# Fitting a minibinder to a bacterial carrier domain

The target is a bacterial carrier domain-containing protein, possibly just one domain of it. Its binding site is a hydrophobic patch formed by helices, with charged helix and loop residues around the rim.

Target sequence: MISKRLKNTILKTLALEDCRIDDDMTADQVPGWDSLNHVRVILAVEKEYSIRLKGLEILKLKTIGELQKLVDSKLSKS

Starting minibinder, 82 residues: SSLARAILDFLYNKFKSNEELDEKEIEAEFEKRVKKLSDEDEQERLLVFGKLIIKSAAQGGKKRRKEALEILKVMKEMAANQ

All structures and outcomes here are computed predictions, and none comes from an experiment.

The binder's helices 3 and 4 cover target residues L36, V39, L43 and I58, and form salt bridges to the target's D34, R40 and E46. Each round mutates the template, meaning the best design so far, and mutations carry forward only if the result scores above it.

## Helices 3 and 4 across the site

Q: Round 1 changes E to W at position 67, where the binder's glutamate sits near the like charge of target D34. What happens?

A: The modelled interface deteriorates. The tryptophan rests against target L36 and the repulsion is gone, so perhaps the large ring is a poor match for this polar rim.

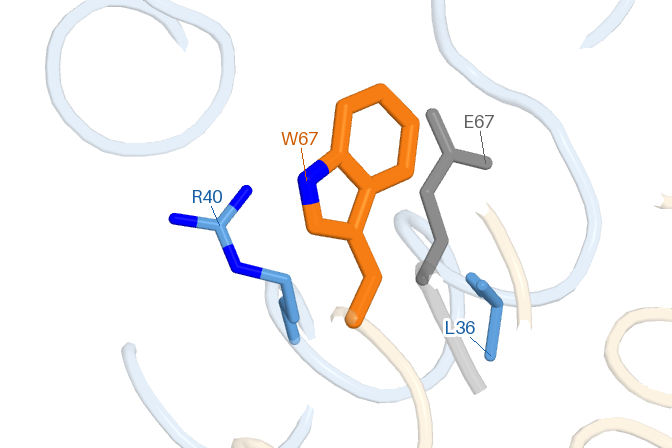
E to W at position 67 beside target L36 and R40, with the old side chain gray, the new one orange and target residues blue. Throughout, dashed lines are the polar contacts of just the one model drawn; the text goes by what most predictions agree on, which may be fewer bonds.

Q: Round 2 pairs F to M at position 49 with R to H at position 64. The phenylalanine touches target V39, I42, L43 and I58, and the arginine bridges to target D34. How does the pair fare?

A: It scores about level with the template. Methionine keeps target L43 and I58, while histidine trades the bridge for contact with target L36. A new salt bridge from binder D41 to target K54 may help offset the losses.

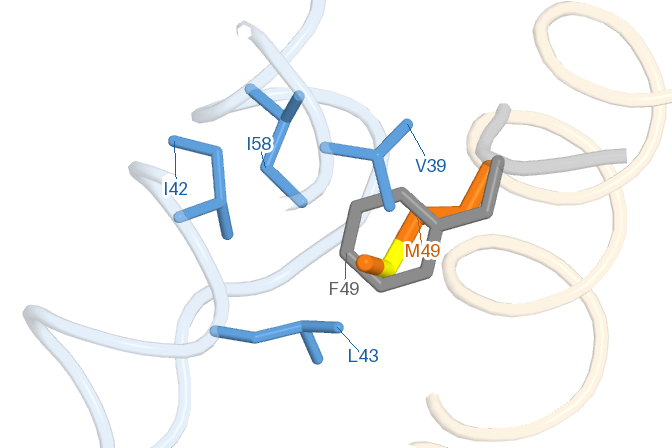
F to M at position 49, with target V39, I42, L43 and I58.

Q: Round 3 makes E to M at position 42, which grazes target R52, and R to G at position 45. That arginine bridges to target E46, lies against target R52 despite their like charges, and hydrogen bonds to the backbone of target L53. What follows?

A: A large predicted loss. Methionine finds no lasting partner, and glycine only brushes target G55. Losing the arginine's polar network is the likelier cause, though the mutations are not tested apart.

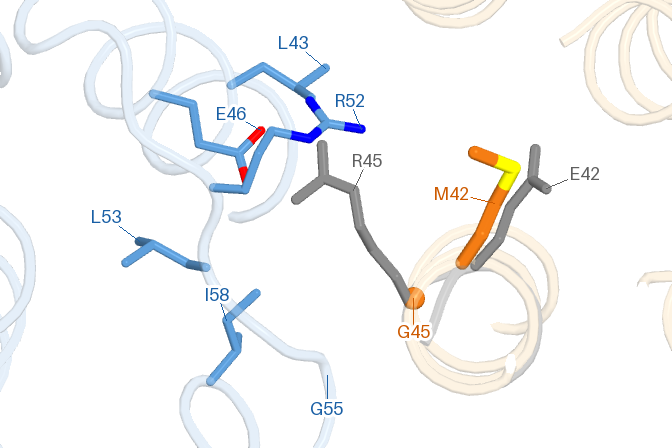
R to G at position 45 and E to M at position 42, with target E46, R52, L53 and G55.

Q: Round 4 tries R to K at position 45, the partner of target E46, with I to D at position 53, which touches target L36. What is the effect?

A: The design scores far below the template, and the binder cannot be placed reliably on the target. A carboxylate beside leucine may be costly, and lysine may not reproduce arginine's hydrogen bonds, but no contacts are available to settle it.

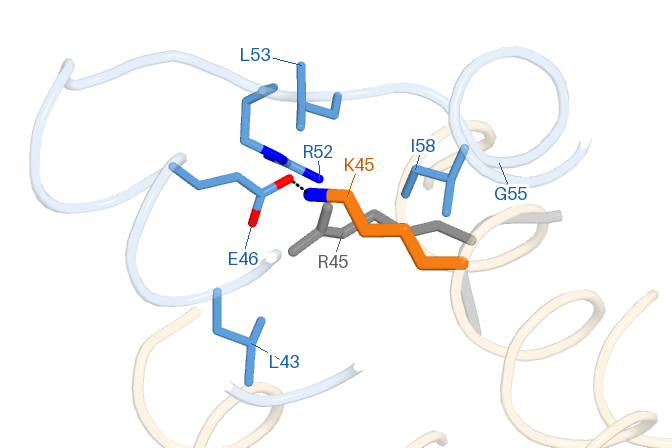
R to K at position 45, with target E46, R52 and L53.

Q: Round 5 combines R to E at position 45, facing target E46, with E to Q at position 67, near target D34. How do these charge changes play out?

A: They are expected to reduce affinity. Binder E45 bridges to target R52 but sits near the negative target E46, while the glutamine touches target L36. Replacing attraction to E46 with repulsion plausibly outweighs any relief near D34.

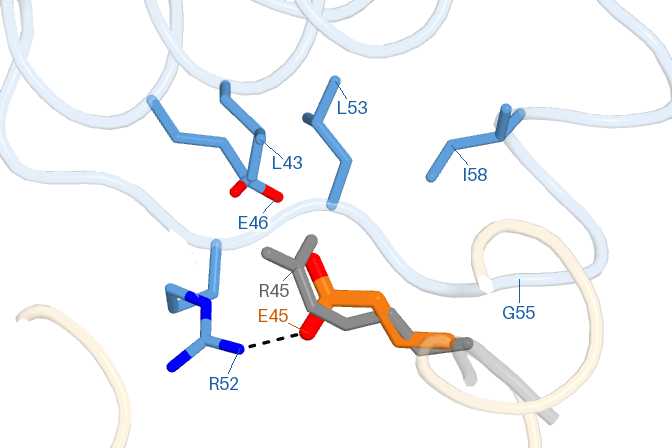
R to E at position 45, with target E46, R52 and L53.

Q: Round 6 changes R to K at position 64, which forms a salt bridge with target D34. Does it matter?

A: Yes, the modelled interface improves, and K64 joins the template. Lysine makes the same bridge, so the contacts do not explain the gain. Its slimmer tip may simply fit more easily.

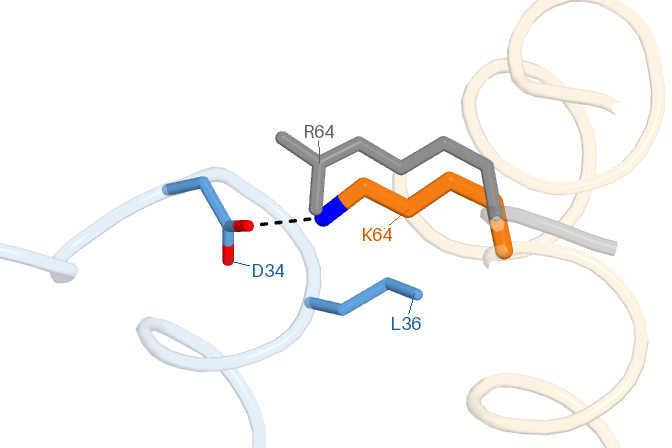
R to K at position 64, with target D34 and L36.

## Helix 3, from target K54 to the hydrophobic patch

Q: Round 7 makes R to E at position 45, opposite target E46, and F to V at position 49, amid target V39, I42, L43 and I58. Where does it land?

A: Below the template. The glutamate again pairs with target R52 while facing the like charge of E46, and valine reaches only target V39. Both repulsion and thinner packing could contribute.

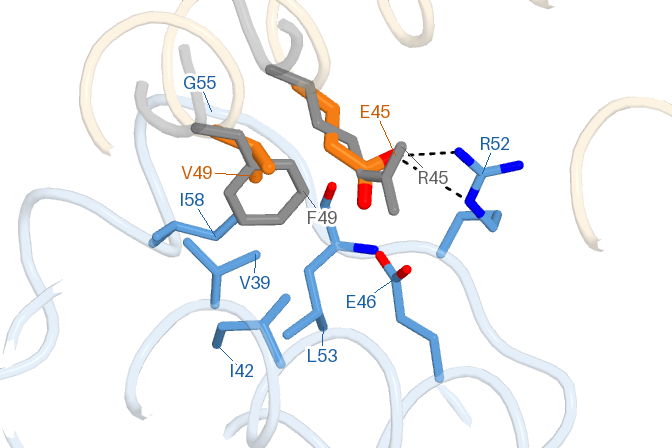
R to E at position 45 and F to V at position 49, with target V39, E46, R52 and I58.

Q: Round 8 changes D to Y at position 41, which lies against target K54. What does a ring do here?

A: It brings a predicted loss. Tyrosine still touches target K54, but a neutral ring probably complements that lysine less well than a negative charge.

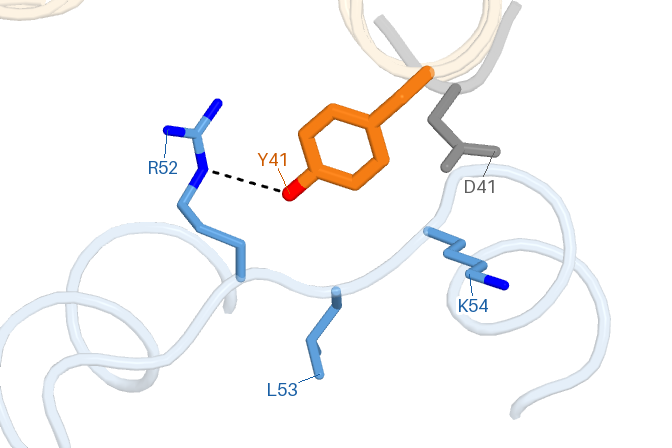
D to Y at position 41, with target R52, L53 and K54.

Q: Round 9 joins R to N at position 45, the bridge to target E46, with I to M at position 71, which touches target L36 and R40. What results?

A: The modelled interface deteriorates sharply. Methionine adds contact with target V39 and L43. Asparagine touches target K54 and hydrogen bonds to the backbone of target G55, leaving E46 behind. The wider packing apparently cannot make up for the missing arginine, though either mutation could contribute.

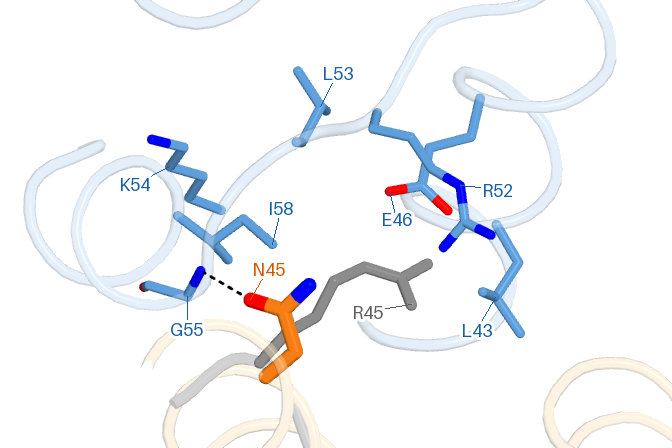
R to N at position 45, with target E46, K54 and G55.

Q: Round 10 changes F to Y at position 49, adding a hydroxyl to the ring among target V39, I42, L43 and I58. How is it received?

A: It is expected to reduce affinity greatly. Tyrosine keeps those neighbours and hydrogen bonds to target E46, while binder R45 stops leaning on target R52. The hydroxyl may be costly to bury, or may disturb the arginine's network. An extra hydrogen bond need not be a net gain.

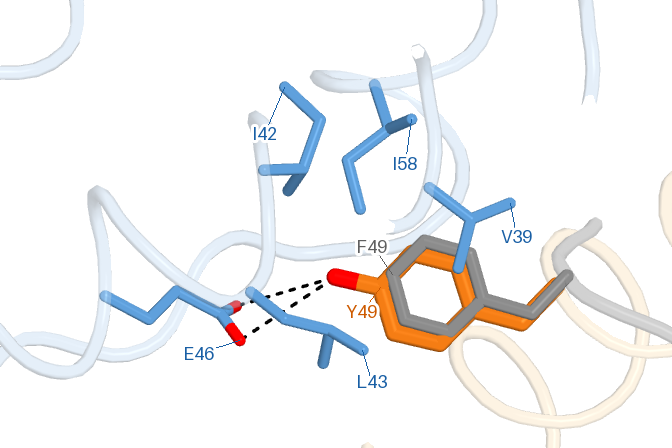
F to Y at position 49, with target V39, I42, L43, E46 and I58.

Q: Round 11 makes D to L at position 41, beside target K54, and K to F at position 64, the partner of target D34. How do hydrophobic residues fare on the rim?

A: This pair scores far below the template. Leucine still meets target K54, while phenylalanine only skims target D34 and L36. Removing complementary charges at both ends of the site is a likely reason.

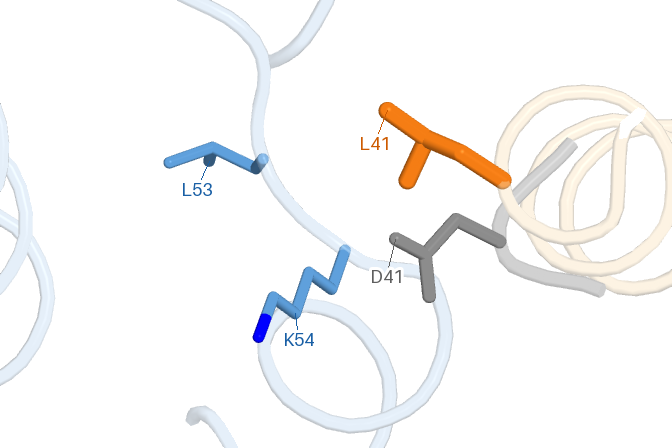
D to L at position 41, with target L53 and K54.

Q: Round 12 tries F to L at position 49, in contact with target V39, I42, L43 and I58, and L to I at position 52, also on target V39. What comes of it?

A: A predicted gain, and both mutations enter the template. Binder L49 keeps target V39 and I58, and binder I52 touches target S35 as well as V39. Binder E44 gains hydrogen bonds to the backbone of target G55 and L56. The reshaped side chains may let helix 3 settle better, but neither can be credited alone.

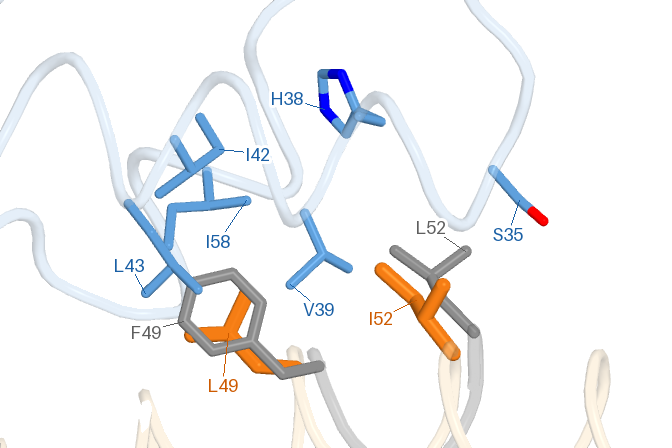
F to L at position 49 and L to I at position 52, with target S35, V39 and I58.

## The rim at target D34 and the binder's first helix

Q: Round 13 combines A to V at position 4, which has no stable target contact, with E to R at position 67, near target D34. What does reversing the charge do?

A: Predicted binding is essentially unchanged. Valine stays off the interface, while arginine bridges to target D34, touches target L36 and hydrogen bonds to target N37. However, binder K64 and E70 lose their bridges to target D34 and R40, so the changes may cancel.

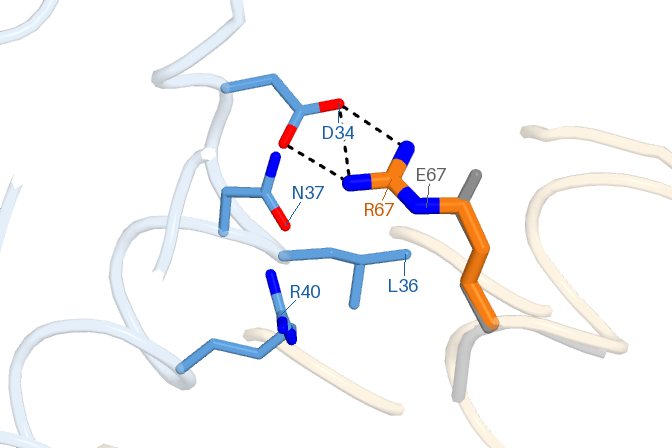
E to R at position 67, with target D34, L36, N37 and R40.

Q: Round 14 repeats E to R at position 67, near target D34, now with D to Q at position 9, which has no regular target partner. Is anything different?

A: The design again roughly ties with the template. Glutamine makes no lasting contact, and arginine makes the same trade of bridges, which suggests it mostly rearranges existing pairings. Binder R45 also loses its hydrogen bond to target L53.

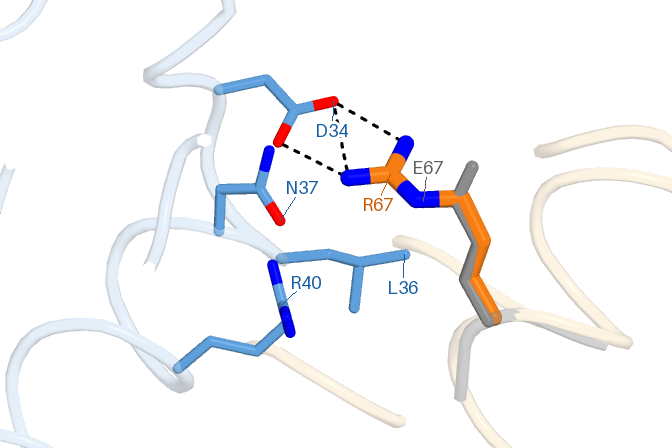
E to R at position 67, shown with target D34, L36, N37 and R40.

## Around target E46 and the binder's second helix

Q: Round 15 makes R to D at position 45, which pairs with target E46, and I to H at position 71, which rests on target L36 and R40. How does the design respond?

A: With a large predicted loss. No dependable bound arrangement emerges, so the reason is uncertain. Aspartate may repel target E46, and histidine may pack less well than isoleucine.

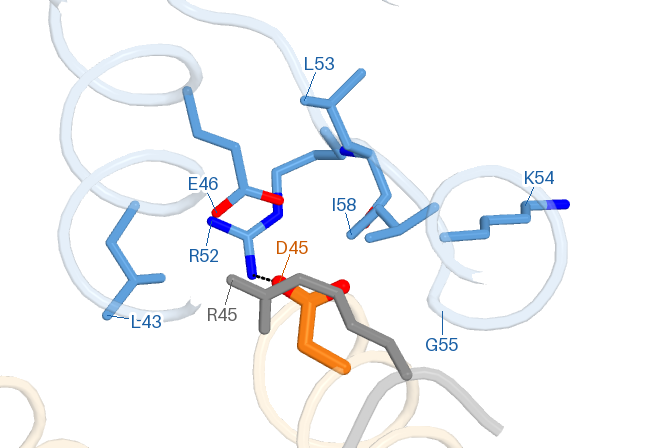
R to D at position 45, with target E46, R52 and L53.

Q: Round 16 changes K to Q at position 36, a binder helix 2 residue without persistent target contact. Does the prediction move?

A: Hardly at all. Glutamine also stays clear of the target, which probably explains the tie.

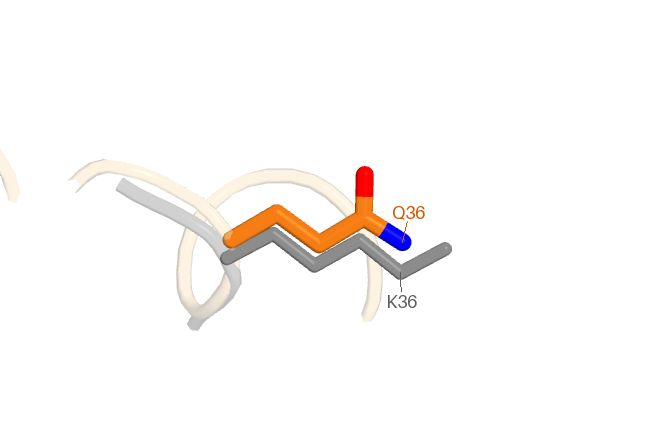
K to Q at position 36, with no target residue near enough to draw.

Q: Round 17 changes L to R at position 49, where leucine touches target V39 and I58. What does a positive charge do here?

A: The modelled interface deteriorates. Arginine keeps target V39, bridges to target E46 and hydrogen bonds to the backbone of target L53. It gives up target I58, and binder D41 loses its bridge to target K54. It seems to sacrifice hydrophobic packing to duplicate the work of binder R45.

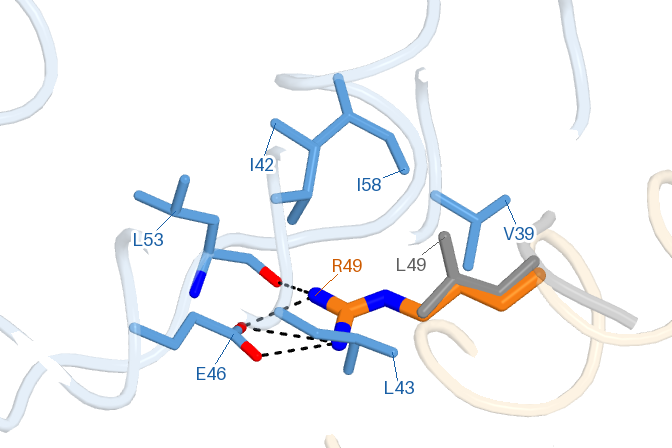
L to R at position 49, with target V39, E46, L53 and I58.

## The whole interface

The best design comes from round 12 and scores far above the start. It carries F to L at position 49, L to I at position 52 and R to K at position 64.

Final sequence: SSLARAILDFLYNKFKSNEELDEKEIEAEFEKRVKKLSDEDEQERLLVLGKIIIKSAAQGGKKKRKEALEILKVMKEMAANQ

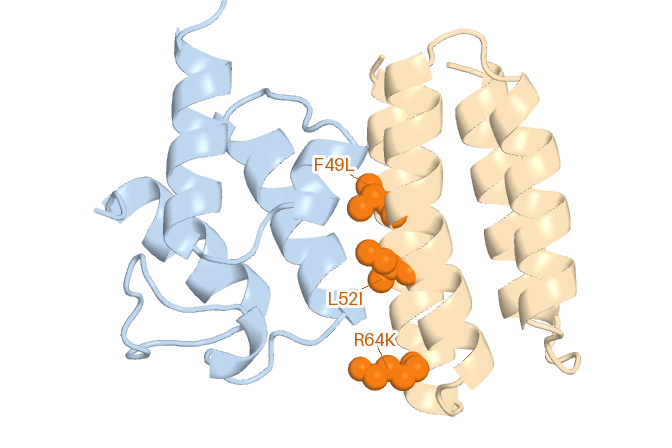
The final complex, with the target pale blue, the binder pale orange and side chains that differ from the start as orange spheres.

The predictions favor a hydrophobic centre with matched charges around it. In the centre, they prefer binder L49 and I52 as a pair, which together with binder V48, I53 and I71 cover target L36, V39 and I58. Tyrosine and arginine at position 49 both score lower despite adding polar bonds.

On the rim, they favor binder R45 facing target E46 and the L53 backbone. Every design that replaces it scores lower, although each carries another mutation too. They also prefer aspartate to tyrosine at binder position 41, beside target K54, and lysine to arginine at position 64, beside target D34. Binder E44 and E70 add polar contacts but are not tested by mutation.

The changes to avoid, on these predictions, are replacing binder R45, putting polar groups into the centre, and swapping rim charges for bulky hydrophobic side chains.